User: The target is ribosomal silencing factor RsfS: MSKINYLKLAKEAAKIADGKKCSAVLLLSMKKFTVIAEYFVIATAESSPQRNAVINAVEKHFNESGGPAVLHRDGRSSESWSALDYGGLIIHIMSPEARSFFCLEKIWDGARQLEF
The starting nanobody, numbered sequentially: QVQLVETGGGSVQAGDSLTLSCAASERISDFSIIGWYRQVPGKEREPVAALFTRIDSTNYADSVEGRFTISRDNAKNTMYLRMSSLKPEDTAVYYCAAIDLLRPGAPFFYWGQGTQVTVSS

Predicted complex (target, then binder):
Amino acid sequence: MSKINYLKLAKEAAKIADGKKCSAVLLLSMKKFTVIAEYFVIATAESSPQRNAVINAVEKHFNESGGPAVLHRDGRSSESWSALDYGGLIIHIMSPEARSFFCLEKIWDGARQLEF
Amino acid sequence: QVQLVETGGGSVQAGDSLTLSCAASERISDFSIIGWYRQVPGKEREPVAALFTRIDSTNYADSVEGRFTISRDNAKNTMYLRMSSLKPEDTAVYYCAAIDLLRPGAPFFYWGQGTQVTVSS
Repeated sequence: MSKINYLKLAKEAAKIADGKKCSAVLLLSMKKFTVIAEYFVIATAESSPQRNAVINAVEKHFNESGGPAVLHRDGRSSESWSALDYGGLIIHIMSPEARSFFCLEKIWDGARQLEF
Repeated sequence: QVQLVETGGGSVQAGDSLTLSCAASERISDFSIIGWYRQVPGKEREPVAALFTRIDSTNYADSVEGRFTISRDNAKNTMYLRMSSLKPEDTAVYYCAAIDLLRPGAPFFYWGQGTQVTVSS
């Protein structure tokens, strides 16, 4: 059985967020802290419509390209922080306020930032 | 299933102090972030205080910095929000929250039922 290439998926998700004009798009390797959730993609969206557009585009892209099904969605609709859980990849789309308050990249200082 | 239960809400006068407690059904050190949100009727919930459990670091909303303190007692599986110098604009329903960012397949966000804090001038 083929292993899921979560790095490739993470790079694709980051490019989609960047293409939807999210700011501060980061791709982090979480392997130093966990063996299950291997990558985070973190992006800032200025509005709920922009956040939803990114979420929909990522899900559509993975569905159309034979990628994994989403395991869990959290924080969408009425929250400032939406998460898509693909197992080895977790995608965080946050408002500027939530991004500044929770500062996920500082929590895991030492996570390797990857280019996409 | 994770359960969070707030206690300690009530009515006080401006300038008073009040401490909220939140008991968790699981070890609070197992969550990535524990914290407190508040909600004024007609507005969305807003984060008030967070404790980042891995690095034992805290952050606060600008409106409460210097007046509110989040803390925890891991042995009791309880987090606290000590609120001092309370103002009428602190009037809200307060929710404790736990966030688990490292466990795919489970919910990331867990919420208490809320406790009312009312501050009279």

Reply: Every structure and binding outcome here is computed, and none is measured.

User: Is R54Y predicted to bind more weakly than the starting design, or more strongly?

Reply: Far more weakly, the prediction says. The binder's CDR2 arginine lies against target F33 and W108 and hydrogen-bonds to the backbone of target I107. Tyrosine yields no reliable pose, perhaps because its rigid ring cannot reproduce that bond.

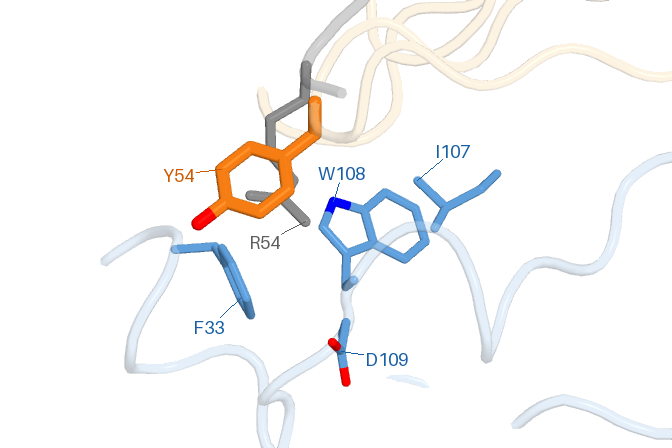
R54Y beside target F33, I107, W108 and D109, with the old side chain gray, the new one orange and target residues blue. Throughout, dashed lines are the polar contacts of just the one model drawn; the discussion ignores those that don't recur across predictions.

User: Do L102F and F109M together loosen the predicted hold?

Reply: Yes, in the model. In CDR3, the new phenylalanine adds target M30, T34 and F40 to leucine's contact with W108. Methionine keeps the backbone bond to target D74 but loses the old ring's packing against D74, G75 and W81. Either change could be responsible.

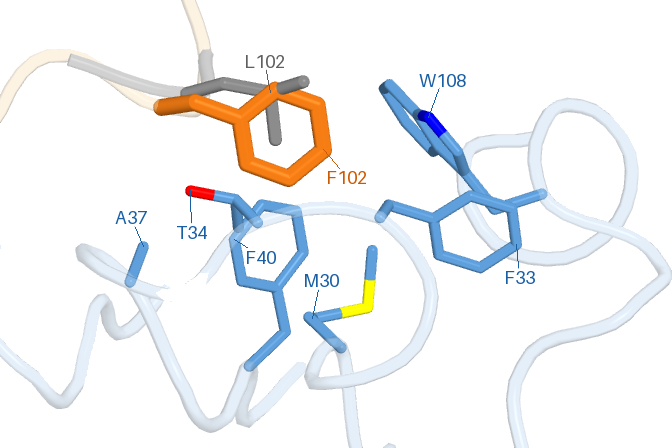
L102F with target M30, F33, T34, A37, F40 and W108.

User: Is I33F better, worse or the same?

Reply: Much worse, by prediction. This CDR1 isoleucine nestles against target F102 and I107. With phenylalanine the docking becomes uncertain, suggesting too little room for a ring.

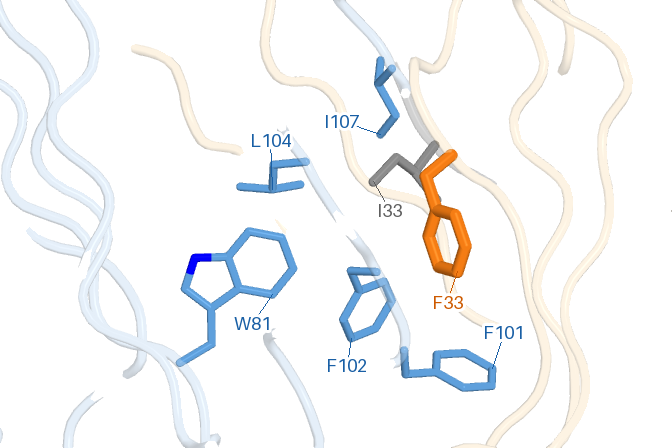
I33F with target W81, F101, F102, L104 and I107.

User: Is R54L expected to bind more weakly or more strongly?

Reply: Far more weakly, most likely, with no dependable pose. Leucine is hydrophobic like arginine's stem but lacks the polar tip, so the bond to target I107 may be what matters.

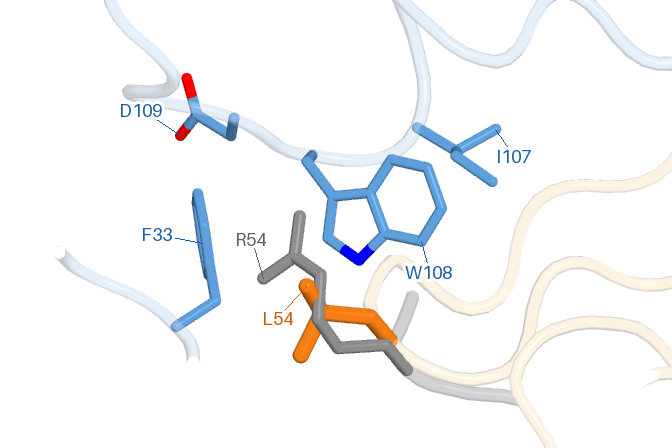
R54L with target F33, I107, W108 and D109.

User: Do S32V and N59L reduce the modelled hold?

Reply: Yes, the predicted hold drops sharply. Binder S32 in CDR1 touches target W108, and binder N59 in CDR2 hydrogen-bonds to target F101's backbone. Both become nonpolar and no convincing complex emerges, though the pairing hides each one's share.

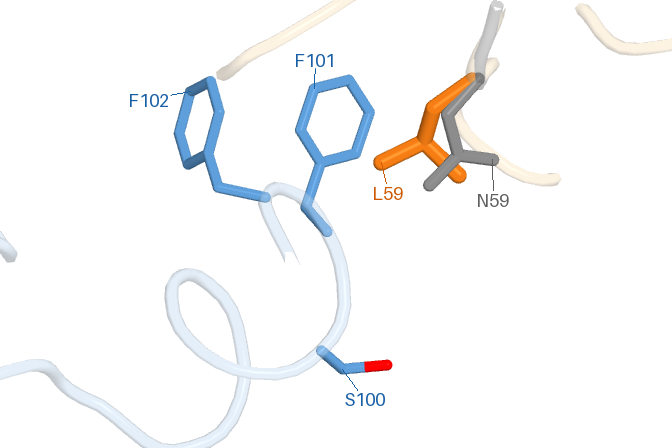
N59L overlaid on the earlier design's pose, with target S100, F101 and F102.

User: How does S57G compare?

Reply: It is predicted to bind better and becomes the working design. Neither residue at this CDR2 position steadily touches the target, so contacts do not explain the gain. Glycine may let the loop turn more comfortably.

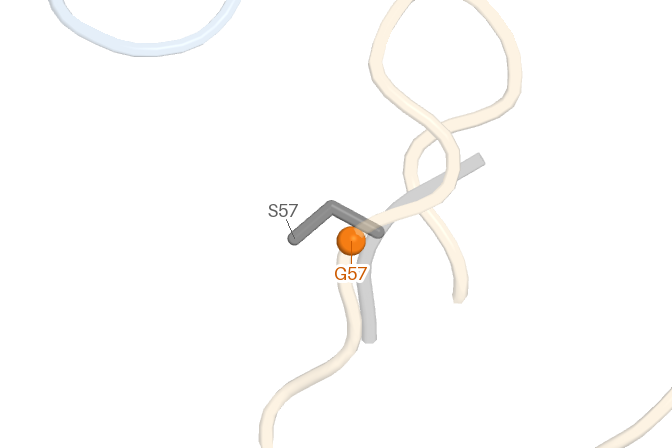
S57G, with no target residue close enough to draw.

User: Is L101Y with G105N predicted to bind more weakly than the working design, or more strongly?

Reply: More weakly, most likely. In CDR3, tyrosine keeps leucine's contacts with target F40, W81 and W108, adds H92 and L104, and hydrogen-bonds to W108. Asparagine preserves the backbone bond to target D85. However, binder P104 loses target A37 and G87, so the added bulk may shift the loop.

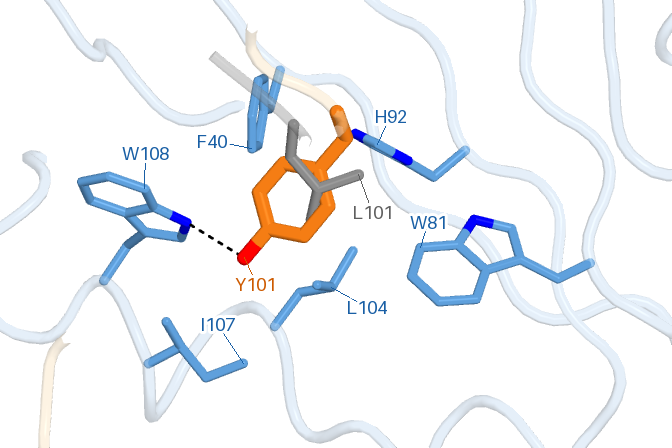
L101Y with target F40, W81, H92, L104, I107 and W108.

User: Does L102Y weaken the computed hold?

Reply: Yes, greatly, according to the model. Tyrosine retains target W108 and reaches T34, while binder P104 loses target I90. These modest shifts hardly explain so large a drop, though a polar hydroxyl may suit this hydrophobic patch poorly.

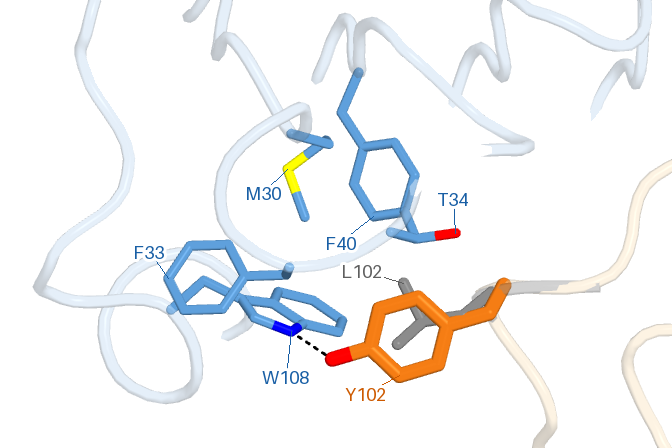
L102Y with target M30, F33, T34, F40 and W108.

User: Is A106T better, worse or the same?

Reply: About the same in the prediction, so it is not kept. Both side chains at this CDR3 position only graze target H72 and D85.

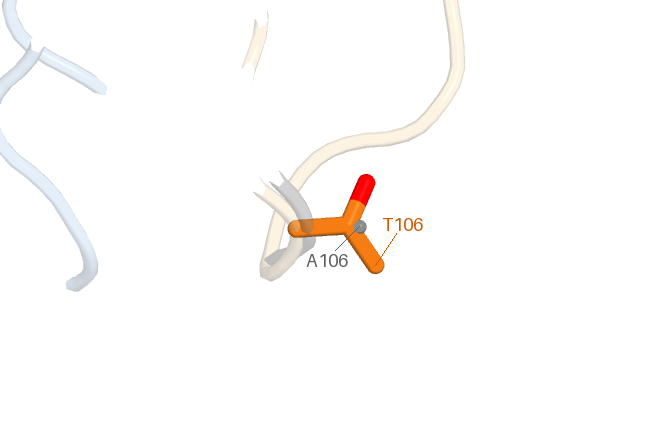
A106T, with no target residue near enough to show.

User: Would S32G be expected to bind more weakly or more strongly?

Reply: Far more weakly, by prediction, and without a trustworthy pose. Glycine removes the side chain that touches target W108, and may also make CDR1 too flexible.

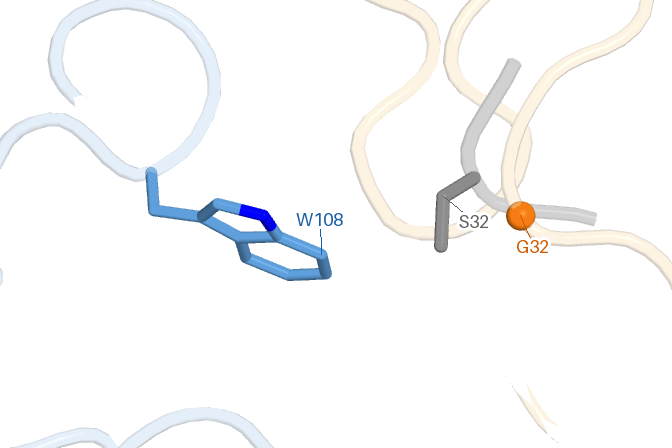
S32G beside target W108.

User: Is I99L predicted to loosen the hold?

Reply: Yes, the computed hold is weaker. Both isomers rest on target W81, but binder L101 loses target F40. Isoleucine's branching near the backbone may help position this stretch of CDR3.

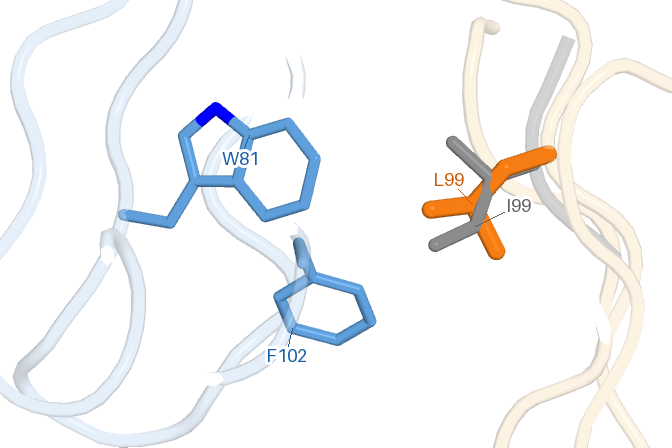
I99L with target W81 and F102.

User: Where does L102I stand against the working design?

Reply: Worse, as modelled. Isoleucine still meets target W108, but binder P104 slips off target I90 while binder F108 gains target H92. Side-chain shape here seems to affect how the loop sits.

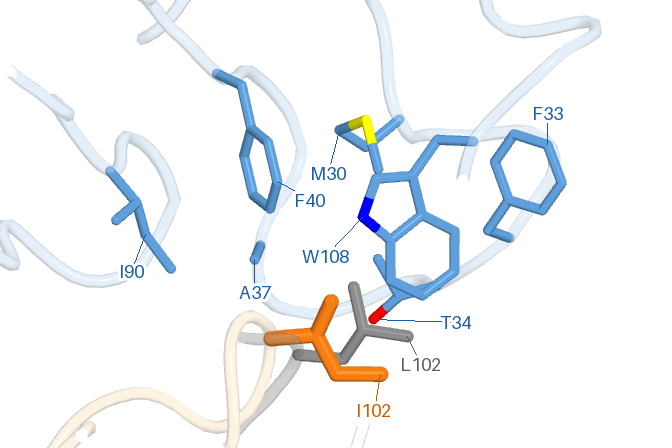
L102I with target M30, F33, T34, A37, F40, I90 and W108.

User: Is A50W predicted to bind more weakly or more strongly?

Reply: Far more weakly, most likely. This CDR2 alanine sits against target F101. Tryptophan gives no credible pose, probably because it fills the space that the target's ring needs.

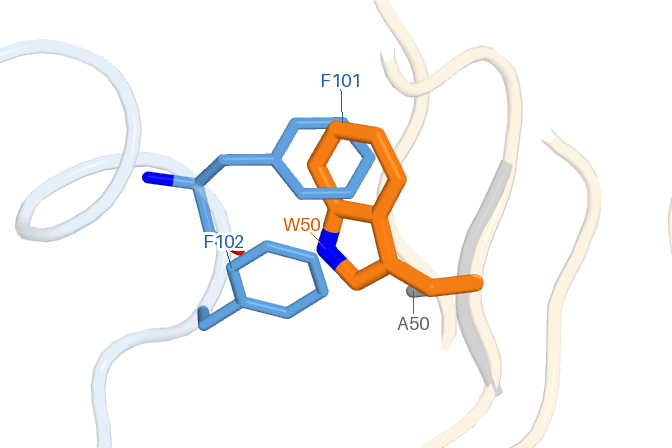
A50W overlaid on the earlier design's pose, with target F101 and F102.

User: Does N59G reduce the modelled hold?

Reply: Yes, severely in the prediction, which finds no settled pose. Glycine has no amide side chain to bond with target F101's backbone, suggesting that this bond helps anchor CDR2.

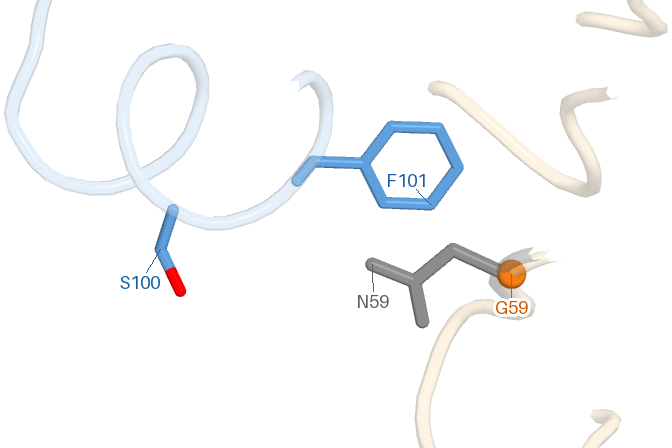
N59G overlaid on the earlier design's pose, with target S100 and F101.

User: Is T53I with A106R better, worse or the same?

Reply: Better, by prediction, and both changes join S57G in the working design. Binder position 53 in CDR2 still has no steady target contact, and arginine, like alanine, only brushes target H72 and D85. Elsewhere, binder N59 gains packing against target F101, and binder S32 eases away from target W108. Arginine's charge might suit the acidic D85, but neither change can be credited alone.

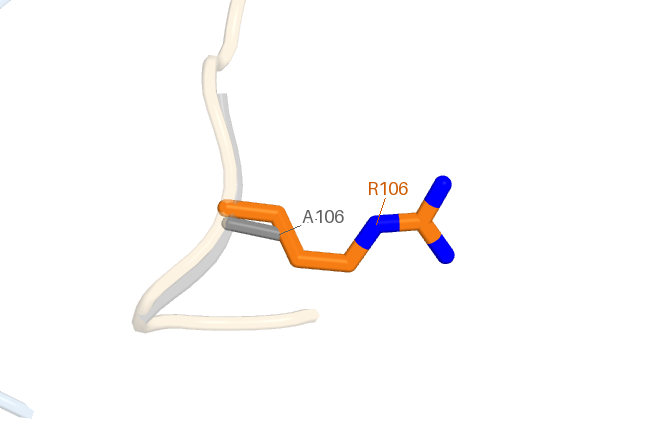
A106R, with no target residue close enough to draw.

User: Is S32N with L102F expected to bind more weakly or more strongly?

Reply: More weakly, the model indicates. Asparagine packs against target W108, which serine now only skims, and phenylalanine again adds target M30, T34 and F40. The extra contacts do not explain the decline, and the two effects cannot be separated.

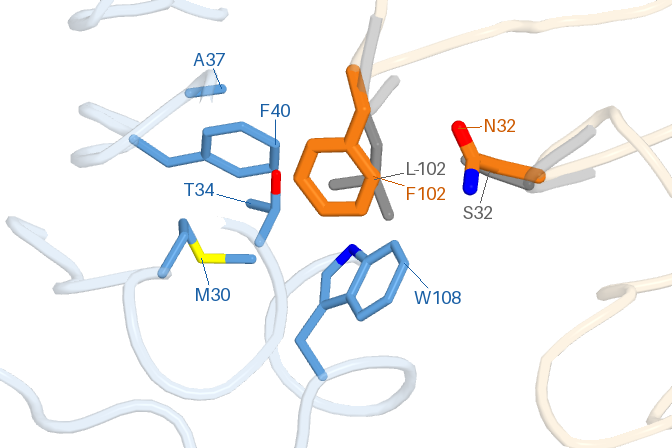
L102F and S32N with target M30, T34, A37, F40 and W108.

User: Does N59V weaken the computed hold?

Reply: Yes, the predicted loss is large. Valine still touches target F101 but cannot bond to its backbone, and binder P104 loses target A37 and I90. Packing apparently cannot replace that hydrogen bond.

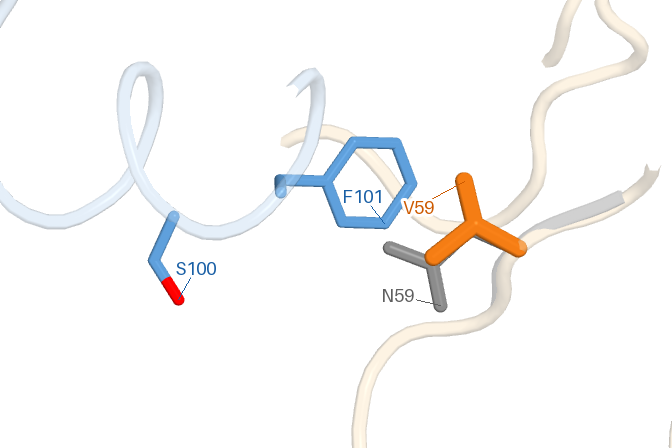
N59V with target S100 and F101.

User: Is R54G better, worse or the same?

Reply: Worse, as computed. Glycine gives up the packing on target F33 and W108 and the backbone bonds, now to both I107 and D109. The drop is milder than with tyrosine or leucine, perhaps because glycine adds no ill-fitting bulk, though the working design also differs.

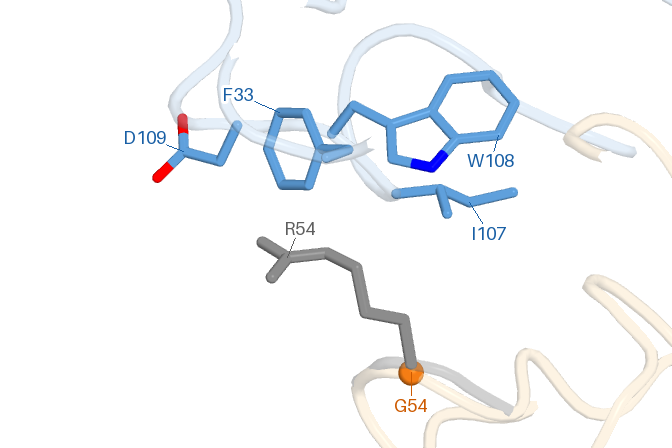
R54G with target F33, I107, W108 and D109.

User: Which design comes out best overall?

Reply: The one carrying T53I, S57G and A106R, predicted to bind far better than the start, with a confidently modelled interface: QVQLVETGGGSVQAGDSLTLSCAASERISDFSIIGWYRQVPGKEREPVAALFIRIDGTNYADSVEGRFTISRDNAKNTMYLRMSSLKPEDTAVYYCAAIDLLRPGRPFFYWGQGTQVTVSS

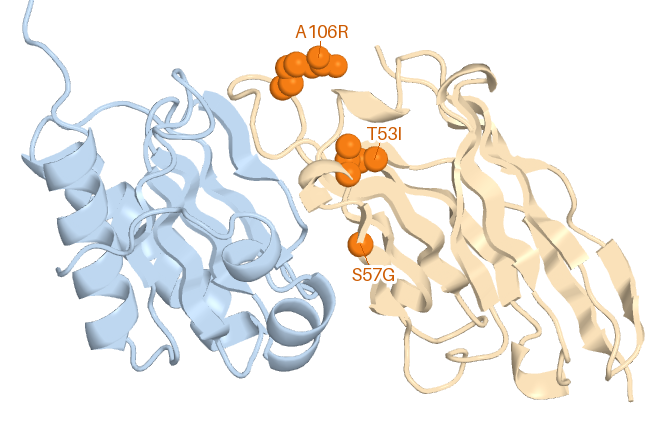
The final complex, with the target pale blue, the binder pale orange and the changed side chains as orange spheres.

User: What does this target want from a binder?

Reply: The predictions favor a close hydrophobic fit secured by hydrogen bonds to the target's backbone. Binder I33, Y37, P47, A50 and F52 surround target F101, F102 and I107, with a small side chain preferred at binder position 50 and isoleucine over a ring at 33. Binder R54 supplies a long stem and polar tip for the target's I107 to D109 stretch, and binder N59 an amide for target F101's backbone.

In CDR3, the predictions favor keeping aliphatic I99, L101 and L102 against target W81, F40 and W108. Binder P104 covers a patch including target A37 and I90, while binder G105, F108 and F109 bond through their backbones to target D85 and D74. Those phenylalanines also provide broad packing, although of the two only F109 is varied, and never alone.

The modelled gains come from binder positions with little direct contact: glycine at 57, and isoleucine at 53 together with arginine at 106. The predictions argue against larger rings in snug sites, glycine at binder position 32, loss of the polar groups at binder positions 54 and 59, and assuming that more contacts mean a better design.